Interviewer: The target is a PABS domain-containing protein from Candidatus Gottesmanbacteria: MNFFSQFSSRYSDSYKSKINKQIKIVKNLMGKIVYVDGAEQTGGTITGMWKKALNKLPKTNLPAEASAKAGGQRPSALLLGLGGGDVVRLISKKYPRIKITAVEIDPVMIEVAKKYFNLERSANLSIIKNDAAVFLKKNKKKFDFIIVDLFIGRFNPQNFRRRPFLLSLKKSLTSHGLALYNSHYDQEKREEFAEFYKICRQVFPVSGIIIKYRFSRILHLAVRP

The starting design is a 63-residue minibinder: SEEEKYEEFMEQAQELLDQGRLDELKKLLKRFAKKYPRYEGTVFQMWDKLFGDTDDFFKDDDD

The predicted pose of the binder on its target:
């Protein structure tokens, strides 16, 4: 039995953009892993991390799904940062009736997501090329579910960690909505995360850390329990 | 080279799997992923397929 032969990498594709100097897709028989400037974005541990995070959510945290079953509006999700797109598949599997708006600033990342992750077949997905902070500042729609996955390399840009962005994020949630925030984590600078999390707890009445991963913390953020 | 180390790692992993030495296999997977971060994503795919317990993969062993 030759189980491990499935993981021999046969080739990779490379792309370049103004925002991300190198975007590399590594393919093996099990799937595809996307790297941006050497940092994993999707397809490997990051996909596993989101899968675990989504599995920790009770179904009752999206009351719009129950309303949609009764003939009401479909639940809505906002994805800030597309990252190659595997998260779209995970959300759609967990919430089959959900409408997804994805915001991604890098047009090359949008094309990579479409080409390698079959996003052109997703009728429930709208992709908007924009800066996430600019989008939220102008946004008047509320979402039942928000995923924040905003990285340059291994770090969130600092403007996405400050109170004005977090307030805009909170304002974009429905009353029973929730957000999952992928925060970078640096073991050598633990106080940096603690300070960021303190701001999150000040902005969001409900907050917690649901995933601990070597370079990330996924936060659950909500207005109501 | 790191590619040569990766091929050696896969051969070692296959032998442990064939022998049913699953605790040793888990240790090997974690140590390789820690030593060679460029392969962590792929090693996680191996772990997920074999064991499905993602919490255990990310646990800080006493290494």
């Amino acid at each position: 039995m030759n189980f491990f032969s499935q993981f021999s990498s046969r080739y990779s594709d490379s792309y370049k953009s103004k925002i991300n100097k190198q975007i590399k897709i590594v393919k093996n028989l099990m799937g595809k892993i996307v790297y941006v400037d050497g940092a994993e974005q999707t397809g490997g541990t990051i996909t596993g991390m989101w899968k675990k995070a989504l599995n920790k959510l009770p179904k009752t945290n999206l009351p719009a799904e129950a309303s949609a079953k009764a003939g009401g509006q479909r639940p809505s999700a906002l994805l800030l940062g597309l990252g190659g797109g595997d998260v779209v598949r995970l959300i759609s599997k967990k919430y089959p009736r959900i409408k997804i708006t994805a915001v991604e600033i890098d047009p090359v990342m949008i094309e990579v997501a479409k080409k390698y992750f079959n996003l052109e077949r997703s009728a429930n997905l709208s992709i908007i090329k924009n800066d996430a902070a600019v989008f939220l500042k102008k946004n008047k729609k509320k979402f039942d579910f928000i995923i924040v996955d905003l990285f340059i390399g291994r770090f969130n840009p600092q403007n996405f960690r400050r109170r004005p962005f977090l307030l805009s994020l909170k304002k974009s949630l429905t009353s029973h909505g929730l957000a999952l925030y992928n925060s970078h984590y640096d073991q050598e600078k633990r106080e940096e995360f603690a300070e960021f999390y303190k701001i999150c707890r000040q902005v969001f009445p409900v907050s917690g850390i649901i995933i601990k991963y070597r370079f990330s913390r996924i936060l659950h953020l909500a207005v109501r329990p | 080279s790191e590619e040569e180390k990766y091929e050696e790692f896969m051969e070692q992993a296959q032998e442990l799997l064939d022998q049913g030495r699953l605790d040793e296999l888990k240790k090997l997977l974690k140590r390789f992923a820690k030593k060679y971060p460029r392969y962590e994503g792929t090693v996680f795919q191996m772990w997920d397929k074999l064991f499905g317990d993602t919490d255990d993969f990310f646990k800080d062993d006493d290494d």

Where do they meet?

Designer: The binder's first three helices gather around the target's aromatic F3, F4 and F7. Its third and fourth helices also meet the target's surface from G44 to K52, with Y213 and R214 alongside. All structures here, and all verdicts on whether binding rises, falls or holds, are computed rather than measured.

Interviewer: The first trial is G to L at position 41, in the binder's third helix. The glycine only grazes the target's I33, E40, G44 and T45. What is the expected outcome?

Designer: Probably diminished binding. The variant has no reliable modelled pose. Leucine may be too bulky where the helix runs so close to the target.

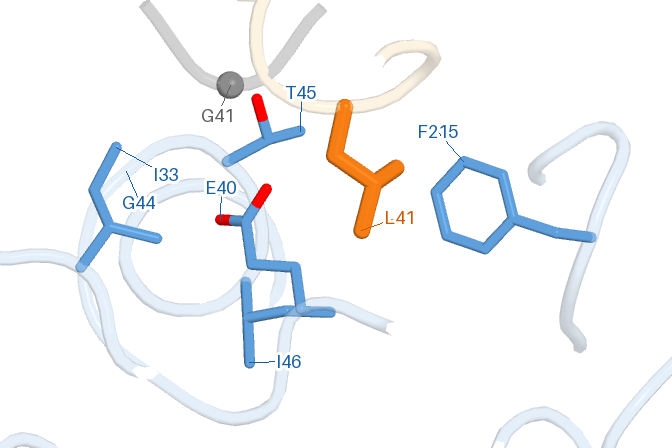
G to L at position 41 near the target's I33, E40, G44 and T45, with the old side chain gray, the new one orange and target residues blue. Here and below, any dashes link polar atoms that lie close in one sampled model; the text counts only contacts that most of the models share.

Interviewer: Binder L50 rests against the target's F3 and F4. If you tried L to F at position 50, what would you anticipate?

Designer: A predicted decline, with no dependable pose. Aromatic rings often pair well, but a rigid ring may not fit the space that leucine fills.

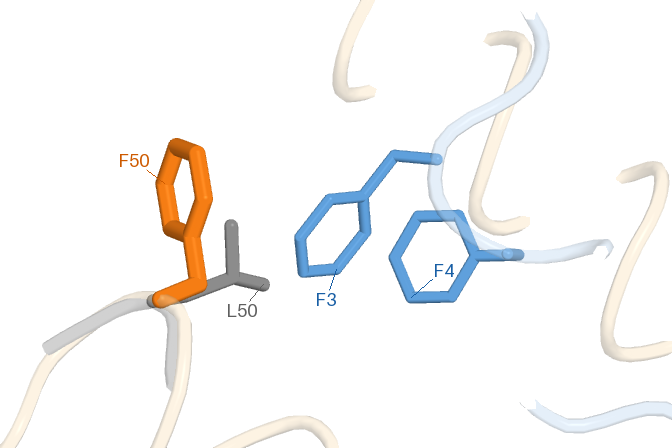
L to F at position 50, beside the target's F3 and F4.

Interviewer: Back to the lightly touching G41. How would G to P at position 41 change the interaction?

Designer: It likely wouldn't. Proline packs against the target's I33, Y35 and E40, perhaps fitting because it is compact and sits near the start of the helix. The starting design remains the incumbent, our best so far.

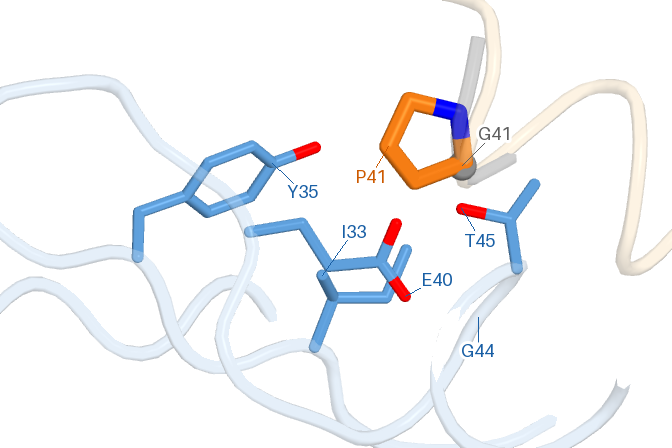
G to P at position 41, near the target's I33, Y35 and E40.

Interviewer: Binder F44 lies across the target's G44, T45 and G48. Is F to Q at position 44 bad news for binding?

Designer: Yes, the prediction is bad news, and the pose is uncertain. Glycines leave a flat patch on a helix, which a flexible, polar glutamine probably covers poorly.

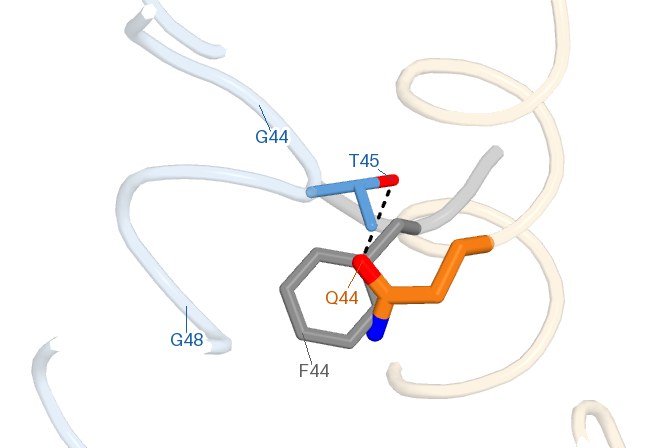
F to Q at position 44, with the target's G44, T45 and G48.

Interviewer: State how F to L at position 44, the ring on that same patch, alters the interaction.

Designer: The predicted interaction is diminished, again without a trustworthy pose. Leucine is hydrophobic too, so that property alone seems insufficient.

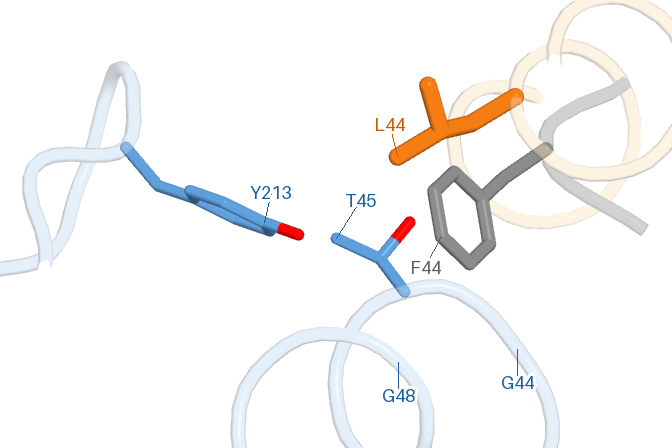
F to L at position 44, with the target's G44, T45, G48 and Y213.

Interviewer: What is expected from G to T at position 41, the glycine skimming the target's I33 and T45?

Designer: Probably weaker binding, and no pose is well supported. Threonine branches close to the backbone and may crowd the target where proline's tucked-back ring does not.

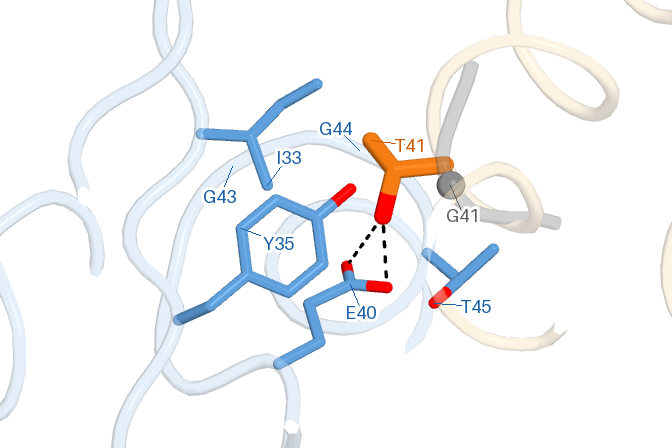
G to T at position 41, near the target's I33, Y35, E40, G44 and T45.

Interviewer: In the first helix, binder Y6 hydrogen-bonds to the backbone of the target's F7. What would you anticipate from Y to F at position 6?

Designer: Essentially no predicted change. Without the hydroxyl the bond is gone and the ring just brushes F7, so the bond appears dispensable. The incumbent keeps tyrosine.

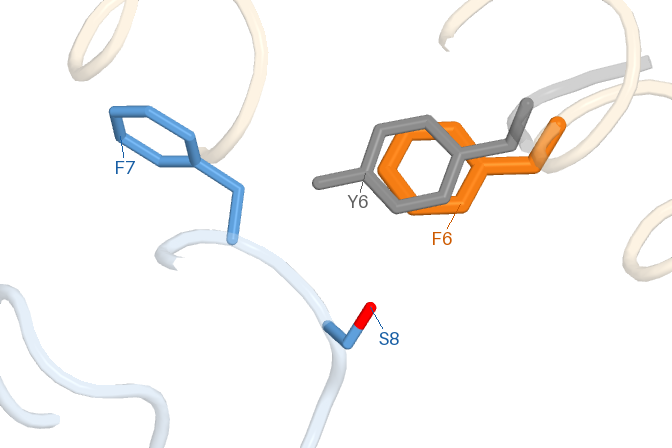
Y to F at position 6, beside the target's F7 and S8.

Interviewer: How would F to I at position 44 change things, replacing the ring over the target's G44, T45 and G48?

Designer: It would weaken predicted binding, leaving the placement unresolved. Like glutamine and leucine, isoleucine lacks the broad, flat face this patch seems to prefer.

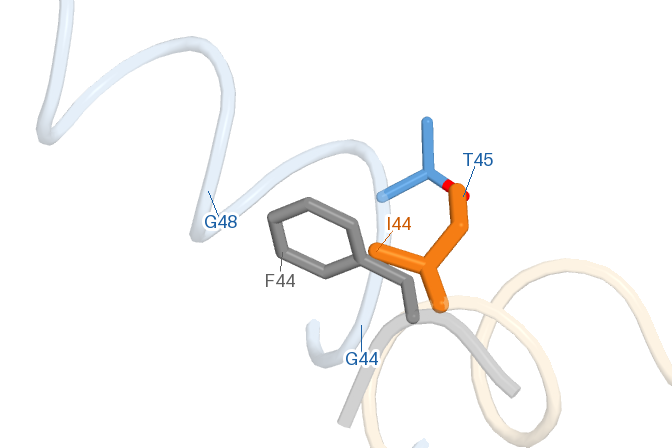
F to I at position 44, with the target's G44, T45 and G48.

Interviewer: Now take E to D at position 40 with G to L at position 41. Binder E40 touches the target's T45, hydrogen-bonds to Y213 and forms a salt bridge with R214, while G41 makes only glancing contact. Is the pair bad news?

Designer: Yes, as modelled, and there is no reliable pose. Leucine at 41 is already unfavorable alone, so this says little about aspartate.

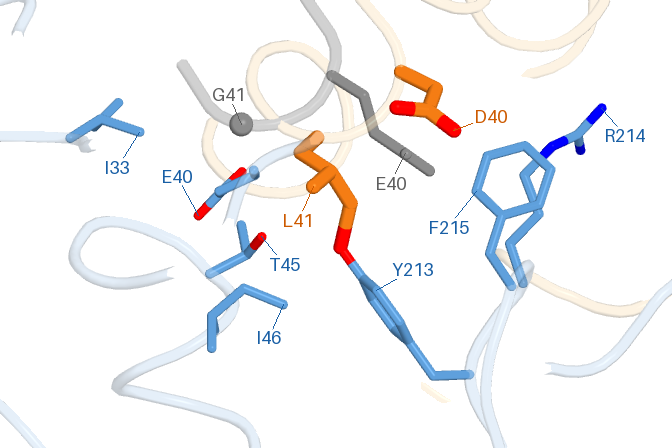
E to D at position 40 and G to L at position 41, near the target's I33, E40, T45, Y213 and R214.

Interviewer: Binder A13 touches the target's F4, and L50 touches F3 and F4. State the effect of A to V at position 13 with L to I at position 50.

Designer: The computed interaction is diminished, and its geometry is uncertain. Both new residues branch near the backbone, which can disturb helices and tight packing, but either or both could be responsible.

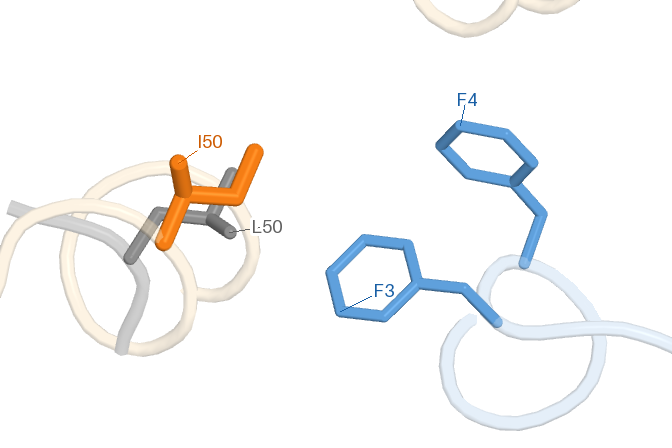
L to I at position 50, beside the target's F3 and F4.

Interviewer: What is expected from Q to A at position 14 with E to D at position 40? Binder Q14 packs against the target's N2 and F4 and hydrogen-bonds to the backbone of F3 and F4. Binder E40 engages T45, Y213 and R214.

Designer: Probably unchanged binding. A14 retains only the F4 contact, while D40 keeps glutamate's partners. The binder's A33 backbone now bonds to R214, and its F57 and D61 reach Y213. Gains may offset losses, but the mutations aren't separated here. Neither is carried forward.

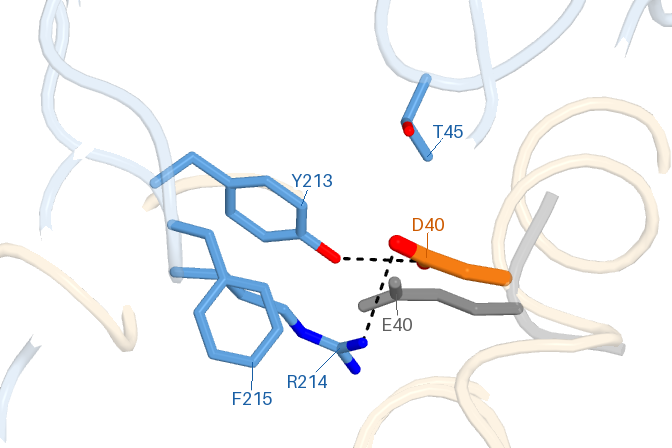
E to D at position 40, with the target's T45, Y213 and R214.

Interviewer: Binder Q45 packs against the target's F7 and I33 and hydrogen-bonds to N28 and the G43 backbone. What would you anticipate from Q to M at position 45?

Designer: A predicted improvement, making this the incumbent. Methionine gives up those bonds and packs against the target's F7, G31 and I33, while binder M10 picks up the target's S8. A flexible, nonpolar chain probably suits these greasy neighbors better than an amide that is costly to strip of water.

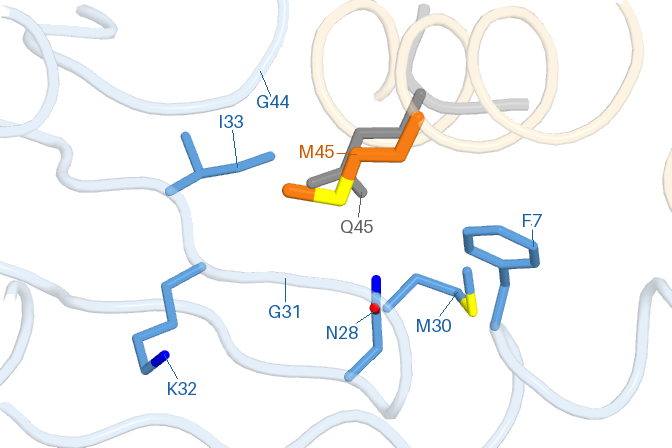
Q to M at position 45, near the target's F7, N28, G31 and I33.

Interviewer: On that incumbent, how would M to L at position 10 with D to E at position 48 change the interaction? Binder M10 touches the target's F4, F7 and S8, and D48 forms a salt bridge with K51.

Designer: They would strengthen it in the prediction, and both are kept. The partners are unchanged, so the contacts don't explain the gain. Leucine may pack more snugly, and glutamate favors helices more than aspartate does, but neither can be credited separately.

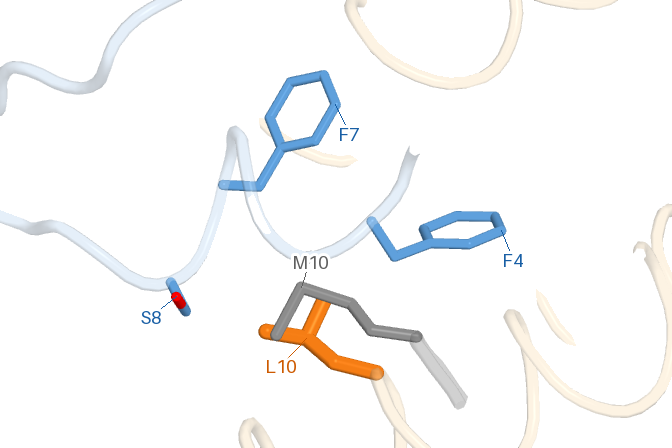
M to L at position 10, with the target's F4, F7 and S8.

Interviewer: Binder E40 now touches the target's T45 and pairs with R214. Is E to D at position 40, by itself, bad news?

Designer: No, the prediction is good news, and aspartate joins the incumbent. D40 keeps the salt bridge, hydrogen-bonds to T45 through both side chain and backbone, and packs against and bonds to Y213. Binder M45 also gains the target's K32. The shorter acid seems to seat this polar network better, despite lying near the like charge of the target's own E40.

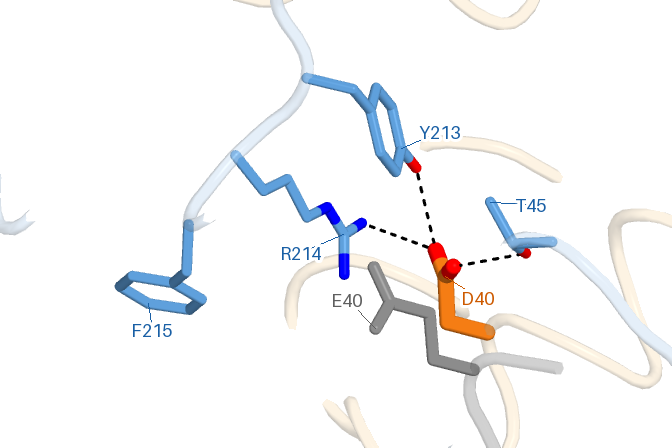
E to D at position 40, among the target's T45, Y213, R214 and F215.

Interviewer: State the effect of Y to F at position 6 with R to S at position 38. Binder Y6 packs against the target's F7 and bonds to its backbone, while binder R38 uses its own backbone to bond to the target's Y35.

Designer: The predicted interaction is about unaltered, so the incumbent stands. F6 still packs against F7, and S38 keeps the Y35 bond, which plausibly needs no particular side chain.

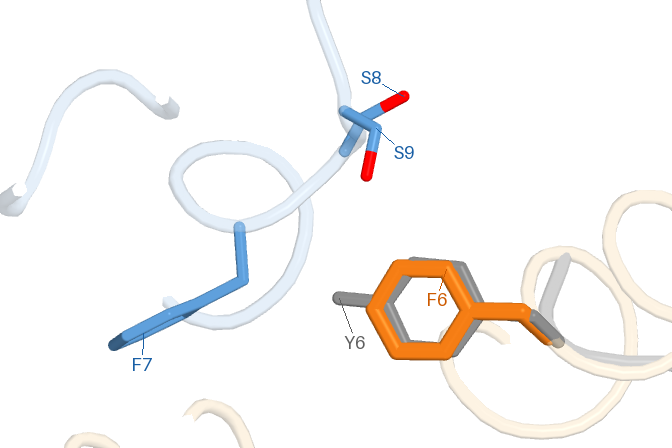
Y to F at position 6, near the target's F7, S8 and S9.

Interviewer: What is the expected outcome of F to Y at position 44, the ring covering the target's G44, T45 and G48?

Designer: Probably unchanged binding, and phenylalanine stays. Tyrosine covers the same residues, supporting the idea that the flat aromatic face is what matters.

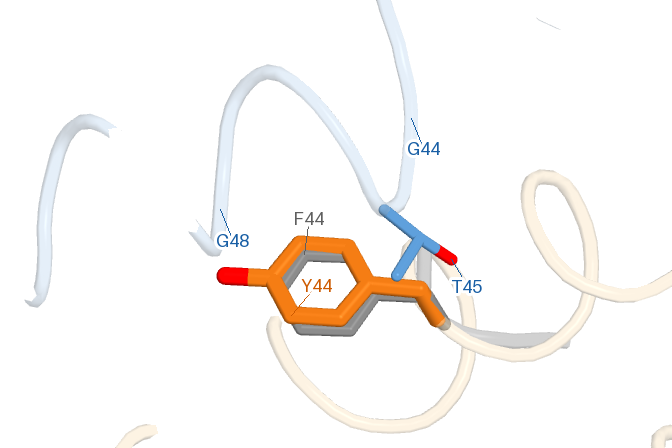
F to Y at position 44, with the target's G44, T45 and G48.

Interviewer: Binder G41 still only skims the target's I33, E40, G44 and T45. What would you anticipate from G to L at position 41 in this incumbent?

Designer: A steep predicted decline, with no credible pose. The accumulated mutations apparently make no room for leucine.

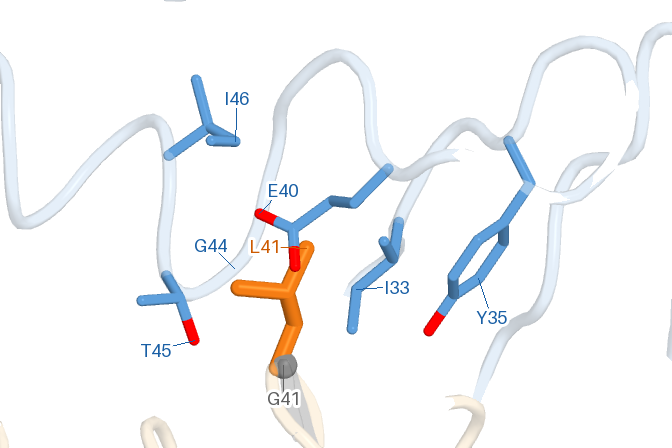
G to L at position 41, laid onto the earlier design's pose near the target's I33, Y35, E40, G44 and T45.

Interviewer: Which design comes out best overall?

Designer: The incumbent carrying L10, D40, M45 and E48. Its predicted binding is far better than the start's, and its interface is modelled with confidence: SEEEKYEEFLEQAQELLDQGRLDELKKLLKRFAKKYPRYDGTVFMMWEKLFGDTDDFFKDDDD

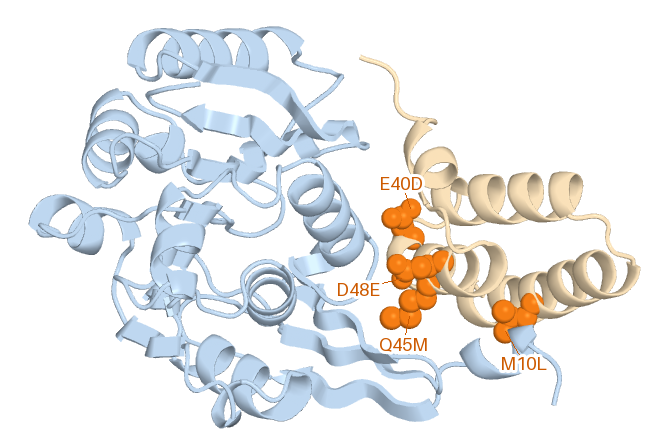
The final complex, with the target pale blue, the binder pale orange and side chains that differ from the start as orange spheres.

Interviewer: So what does this target want from a binder?

Designer: The predictions favor a close-fitting hydrophobic cradle for the target's F3, F4 and F7, supplied by binder L10, A13, L17, L25, L29, M46 and L50, though several of these are never varied. They favor methionine over glutamine at binder position 45, against the target's G31, K32 and I33, and an aromatic ring at 44, over G44, T45 and G48. Acids meet the target's positive charges: binder D40 with R214, E48 with K51 and D55 with K52. Binder F57 and F58 pack against the target's Y213.

Binder positions 6 and 38 look tolerant of the changes tried, and 41 accepts glycine or proline. The predictions argue against leucine or threonine at 41, losing the ring at 44, phenylalanine at 50, and combining valine at 13 with isoleucine at 50.